Nanobody mutations against an archaeal DUF1805 protein

A methionine lies in a loop between two helices of the target, an archaeal DUF1805 domain-containing protein, and the binder is a nanobody modelled against this surface. Every structure and binding effect here is inferred by computation, and none is observed.

Target: MIQIQKIENSTGIRIEMQNAPLLLLIAEKGFIACGYLNIEIAEKIGDCACAVSGVKTFEDVLNAKIDVMTSRAKELGIVEGMPCSEALKLMG

Starting nanobody: EVQLVESGGGLVQAGGSLRLSCVASGIISISQPLAWYRQPPGNERDWVATILGDIKTYADSVKGRFTVSRDNAKNTLYLQMNSLEPEDTATYYCWDNGRKIWGQGTLVTVSS

Computed backbone of the complex, before any changes:
Amino acid sequence: MIQIQKIENSTGIRIEMQNAPLLLLIAEKGFIACGYLNIEIAEKIGDCACAVSGVKTFEDVLNAKIDVMTSRAKELGIVEGMPCSEALKLMG
Amino acid sequence: EVQLVESGGGLVQAGGSLRLSCVASGIISISQPLAWYRQPPGNERDWVATILGDIKTYADSVKGRFTVSRDNAKNTLYLQMNSLEPEDTATYYCWDNGRKIWGQGTLVTVSS
């Protein structure tokens, strides 16, 4: 099952995987992803990307704190421990 | 090696003000965020405010009361705390996101 839904200033995508959902919030300047994201690859590609863990719903993502991010996300003023809802504002 | 040292904490009455300083022993990059966090007694460390160039971002609980700023000539990060509430009681830490280093913390106690 795939859900696509507007979440604040982002497009939220939730894909039912085998044992956990893949969760993405895609905004104008970057995106936030669940733990399926390989942050090192996102960094190499030059993405503005942040990752969170332990999330199963869009609401979980919004309330989660940023675990890790790419250098492009740091350039927007995003820091570890920032709530995703605040990070999304910097990405939009 | 760069070190961060916080100062300016102390005991203050509710409604009062304090200004925290975080002095770096070396040059702090202007292209990387600097931030303040706080750890209330018995709780996790929470994000408070971030500065990157002219961009200043605040946690909802401190918006309108706290102001983050920096002085590049002095390699110093500041947190001006106004209208302090007992819930602001915490050890305050500065964070250099570029180097991934913390300061030692400075305790702020707000009494009612």

Numbering runs sequentially along each chain, with no antibody scheme. Each trial mutates the template, meaning the best nanobody so far. Initially, nanobody W47 rests on target M82, P83 and E86, Y37 hydrogen-bonds to the backbone of target E80, and D46 and K63 form salt bridges with target K65 and E86, respectively.

Problem: If the template acquires P33V, T57L and N97Q, which way does binding move?

Solution: Sharply downward, most likely. In the template, P33 in CDR1 lies against target K74, G77 and V79, T57 in CDR2 grazes target E86 and L90, and N97 in CDR3 meets target V79. The variant has no reliable pose, and no single mutation can be blamed.

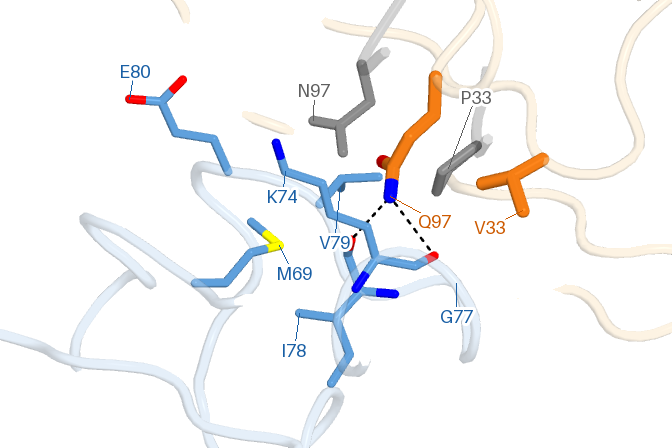
N97Q and P33V near target K74, G77 and V79, with old side chains gray, new ones orange and target residues blue. The close-ups each come from a single predicted structure, whose polar contacts are dashed; the text goes by what most predictions agree on, which may be fewer bonds.

Problem: If I introduce P33I, N97L and K100T, does binding go down?

Solution: Yes, it is predicted to drop steeply. Hydrophobic side chains replace two neighbours of target V79, and CDR3 loses a positive charge near target K74. Plausible as that sounds, no dependable pose emerges.

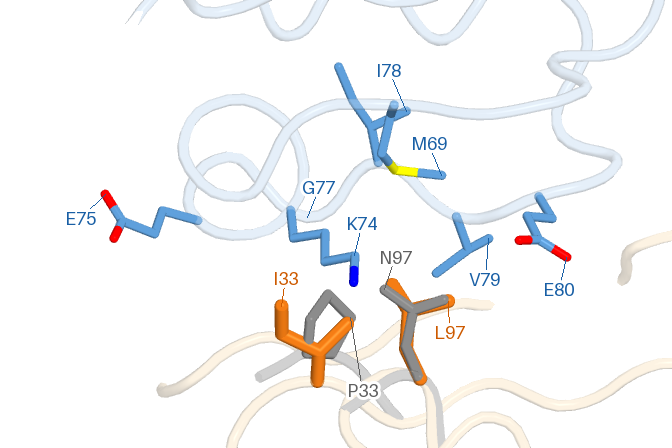
N97L and P33I laid onto the template's pose, near target K74, G77 and V79.

Problem: How does T57Y alter the interaction?

Solution: The predicted interaction is greatly diminished. A large aromatic ring replaces the threonine beside target E86 and L90. It may be too bulky, but the pose is too uncertain to tell.

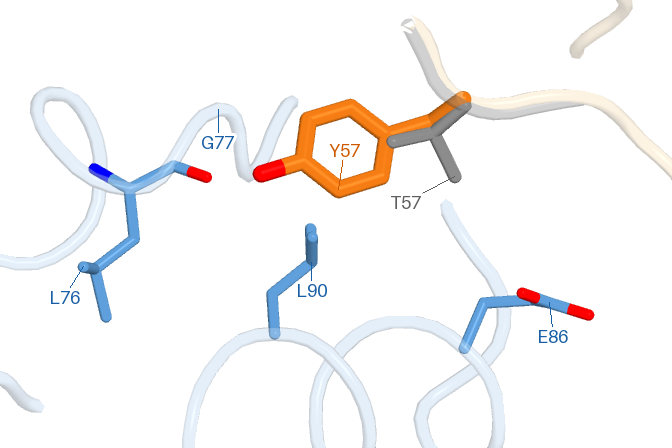
T57Y laid onto the template's pose, near target E86 and L90.

Problem: Does T57R leave binding unchanged?

Solution: No, predicted binding goes down. Arginine could in principle pair with target E86, which threonine only brushes, but no trustworthy pose supports this.

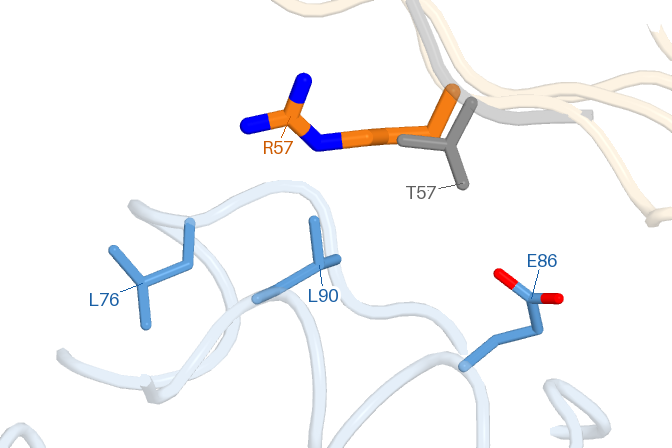
T57R near target L76, E86 and L90.

Problem: Suppose the template gains Q32K, P33K and Y58F. Where does binding go?

Solution: Far downward, most likely. Two CDR1 residues by target K74 become positive, while Y58, at the edge of target E86, loses its hydroxyl. Charge repulsion is possible, though the placement is unresolved.

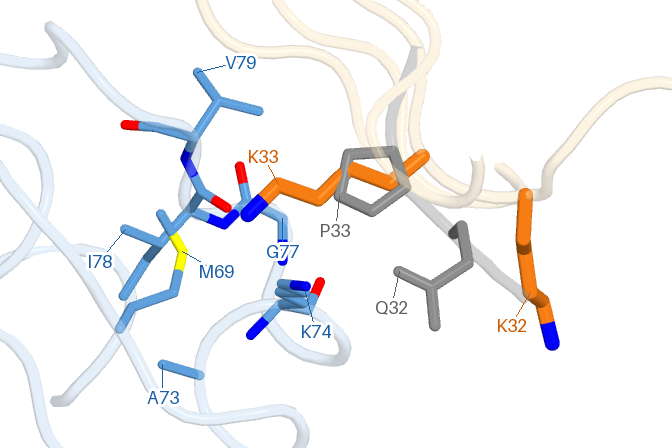
P33K and Q32K laid onto the template's pose, near target K74, G77 and V79.

Problem: If I make Q32K, L52A and N97Q, does binding fall?

Solution: Yes, it is expected to fall. L52 in CDR2 covers target E75, L76 and G77, and alanine offers much less surface. With the other mutations present and no firm pose, the cause stays open.

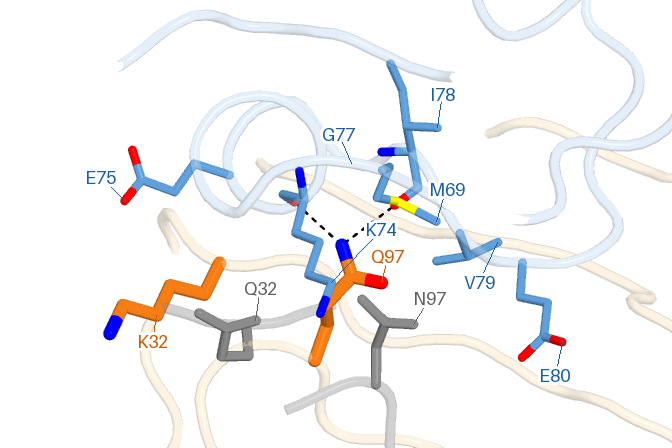
N97Q and Q32K near target K74, G77 and V79.

Problem: What does T57L alone do to the interaction?

Solution: It greatly weakens the modelled interaction. Leucine seems a reasonable partner for target L90, which threonine hardly reaches, yet the variant finds no convincing pose. The contacts do not explain the loss.

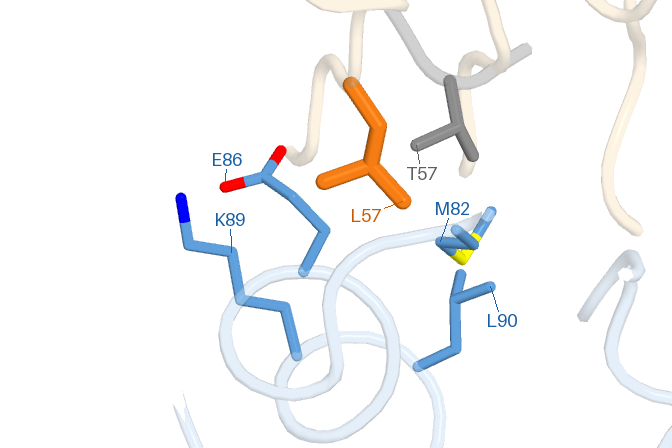
T57L near target M82, E86, K89 and L90.

Problem: Is binding the same after L52R, I55R and Y58V?

Solution: No, computed binding declines. L52 and I55, the latter lightly touching target L76 and L90, become charged, and Y58 loses its ring. Arginines may suit these leucines poorly, but the pose is uncertain.

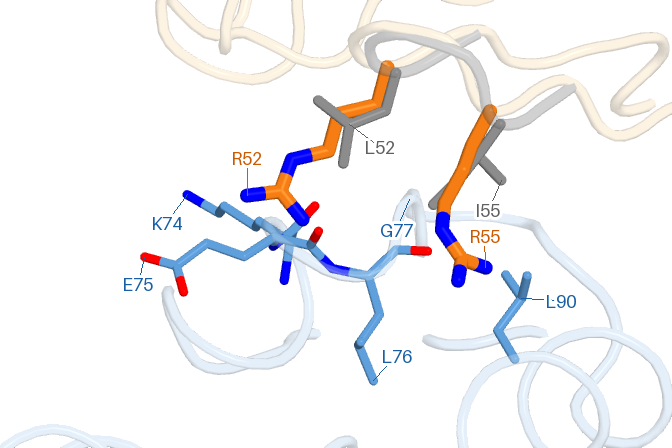
L52R and I55R laid onto the template's pose, near target L76, G77 and L90.

Problem: If the template acquires only P33V, which way does binding move?

Solution: Strongly downward, most likely. Valine removes the ring that restrains CDR1 and touches target K74, G77 and V79. That restraint may matter in this template, although no reliable pose confirms it.

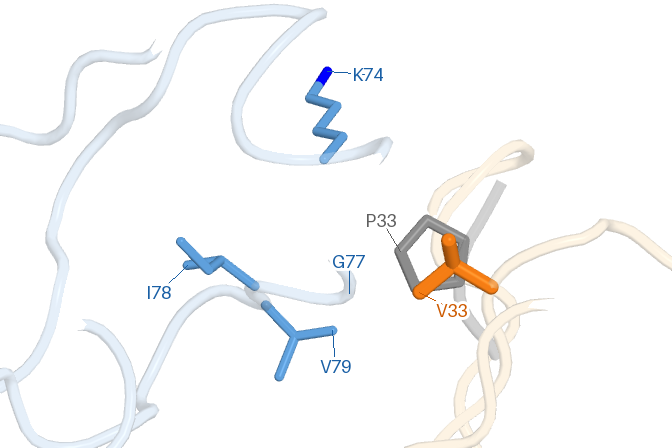
P33V near target K74, G77 and V79.

Problem: If I introduce P33D, does binding go down?

Solution: Yes, a large drop is predicted. Aspartate might pair with target K74, but it also brings charge to the spot where proline meets target G77 and V79. No clear placement results.

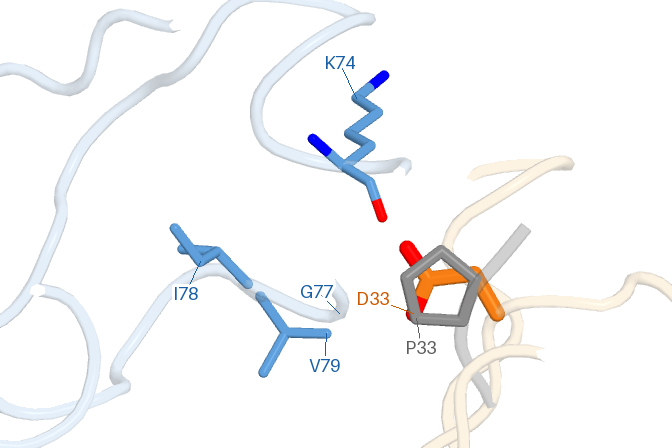
P33D laid onto the template's pose, near target K74, G77 and V79.

Problem: How do L52T, T57L and N97Q together alter the interaction?

Solution: The predicted interaction is greatly enhanced, and all three mutations enter the template. The smaller T52 keeps leucine's contact with target G77. L57 packs against target M82, E86, K89 and L90, well beyond threonine's reach. Q97, longer than asparagine, hydrogen-bonds to the backbone of target K74 and I78 while resting on K74 and V79.

Nanobody W47 gains target V79 and G81, and T50 gains target M82. Meanwhile P33 leaves target V79, and the salt bridge from D46 to target K65 disappears. Since T57L fails alone, these mutations probably cooperate, perhaps by letting the nanobody sit differently.

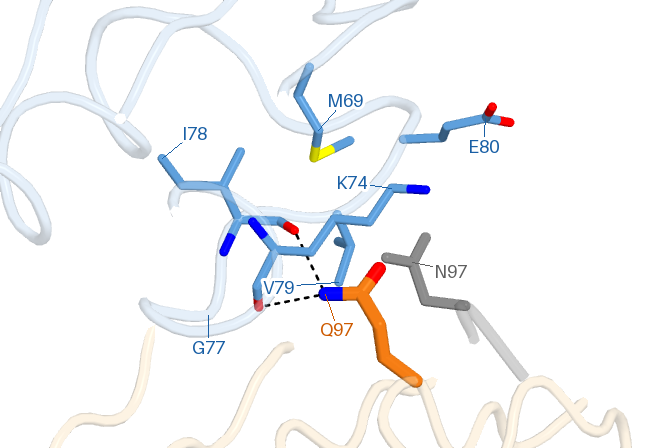
N97Q near target K74, I78 and V79.

Problem: Does P33V leave binding unchanged in this template?

Solution: No, predicted binding goes up, and V33 is carried forward. Valine touches target G77 just as proline does. Nanobody Y37 adds packing on target E80, while L57 loses target E86. These shifts hardly explain the gain, but the earlier loss with P33V suggests that its effect depends on the surrounding residues.

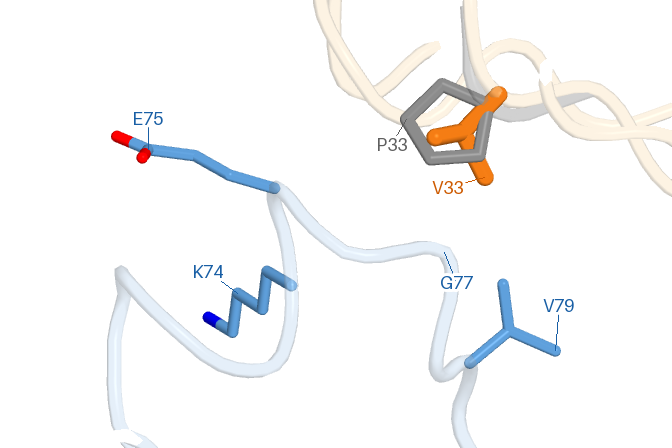
P33V near target K74, G77 and V79.

Problem: Suppose the template acquires S29G. Where does binding go?

Solution: Probably nowhere; it stays about flat. Neither serine nor glycine at this CDR1 position keeps a steady hold on the target, and the template retains S29.

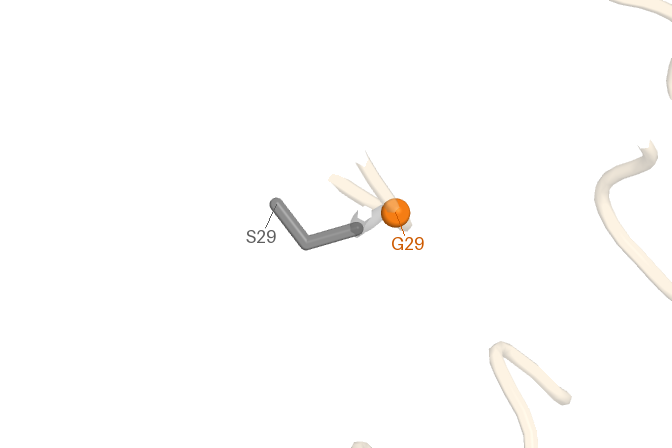
S29G, with no target residue close enough to draw.

Problem: If I make Q97S, does binding fall?

Solution: Yes, it is expected to fall. Serine appears too short for glutamine's hydrogen bonds to the backbone of target K74 and I78, and it only skims target V79. Nanobody W47 also loses its contact with that valine.

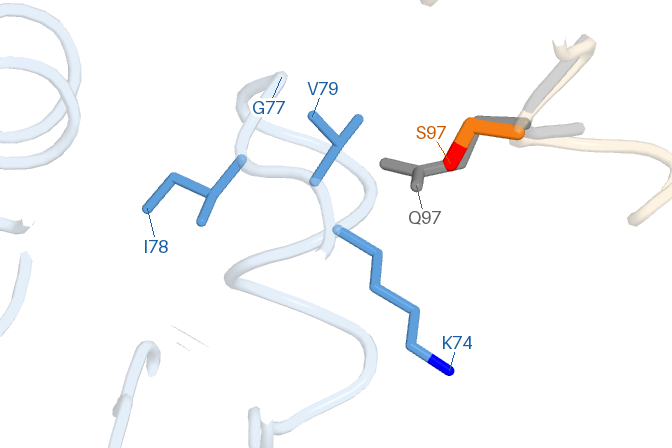
Q97S near target K74, I78 and V79.

Problem: What do A35F, T50D and L57V do to the interaction?

Solution: They greatly diminish the modelled interaction. A35 grows a ring beside target V79, T50 becomes charged against target M82, and L57 shortens over target M82, K89 and L90. Each could hurt, and no dependable pose separates them.

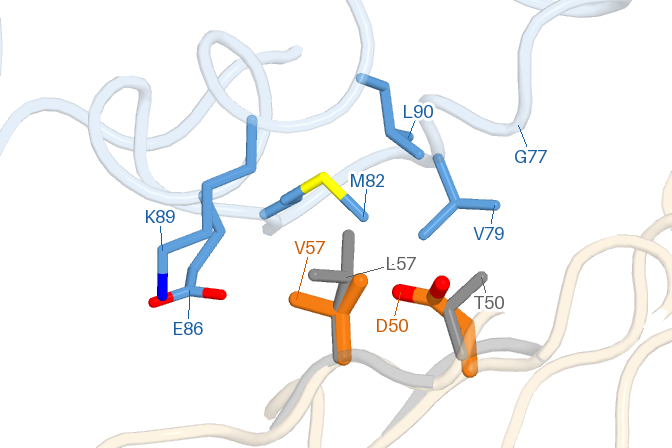
L57V and T50D laid onto the template's pose, near target M82, K89 and L90.

Problem: Is binding the same after the reversal L57T?

Solution: No, computed binding goes down. Threonine keeps target L90 but loses M82 and K89. Nanobody T50 also leaves target M82, and I55 leaves target L90. In this template, leucine appears to hold a hydrophobic cluster together.

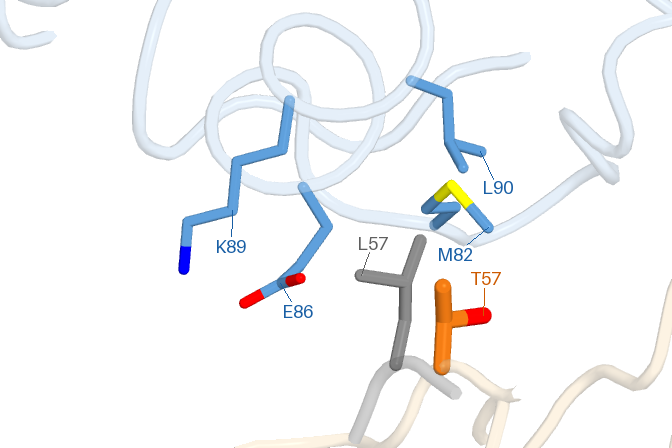
L57T near target M82, K89 and L90.

Problem: If the template acquires T50E, which way does binding move?

Solution: Steeply downward, most likely. A longer, charged side chain replaces the CDR2 threonine resting on target M82. No credible pose remains, as in the variant carrying T50D, which suggests that acids suit this nonpolar contact poorly.

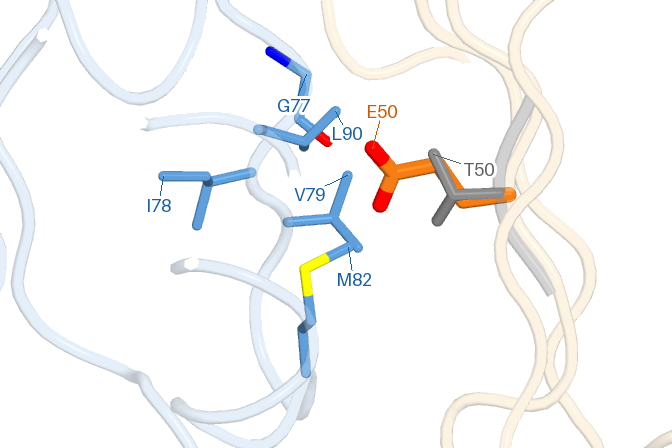
T50E laid onto the template's pose, near target V79 and M82.

Problem: If I introduce Q97W, does binding go down?

Solution: Yes, it is predicted to drop sharply, with no settled pose. Tryptophan is probably too bulky and cannot copy the bonds that glutamine's amide makes to the backbone of target K74 and I78.

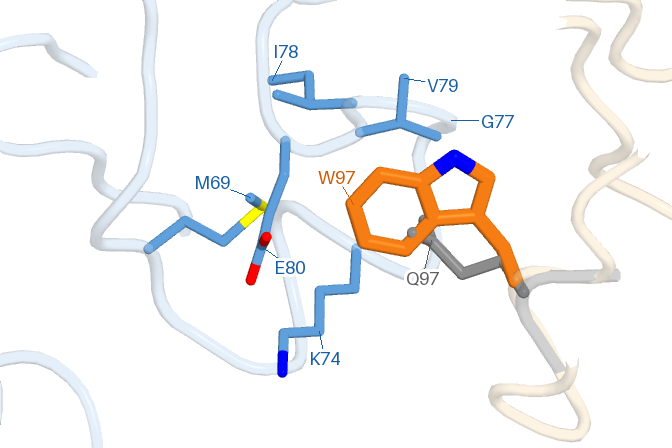
Q97W laid onto the template's pose, near target K74, I78 and V79.

The best design carries P33V, L52T, T57L and N97Q. It is predicted to bind far better than the starting nanobody, with a confidently modelled interface.

Final nanobody: EVQLVESGGGLVQAGGSLRLSCVASGIISISQVLAWYRQPPGNERDWVATITGDIKLYADSVKGRFTVSRDNAKNTLYLQMNSLEPEDTATYYCWDQGRKIWGQGTLVTVSS

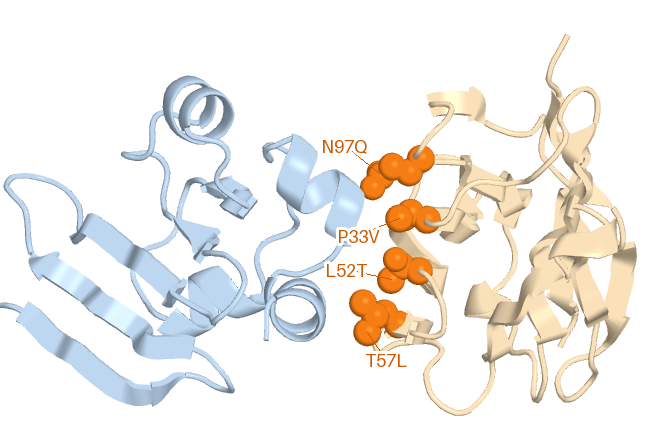
The final complex, with the target pale blue, the nanobody pale orange and side chains that differ from the start as orange spheres.

The predictions favor covering the target's nonpolar side chains while hydrogen-bonding to its backbone. Around target M82 and L90, they favor leucine at nanobody position 57, supported by W47, I55 and a small, neutral T50. At position 97, they favor glutamine, which reaches the backbone of target K74 and I78. Compact V33 and T52 rest on target G77, with T52 also bonding to the backbone of target L76. Framework Y37 and K63, never mutated, keep their hydrogen bond to target E80 and salt bridge to target E86.

The predictions disfavor acids at nanobody position 50, serine or tryptophan at 97, and a return to threonine at 57. Aspartate at 33 and tyrosine or arginine at 57 also fare poorly, though they are tried only in the starting nanobody. Context matters, since V33 and L57 are each predicted to hurt alone and to help once the other favored residues are present.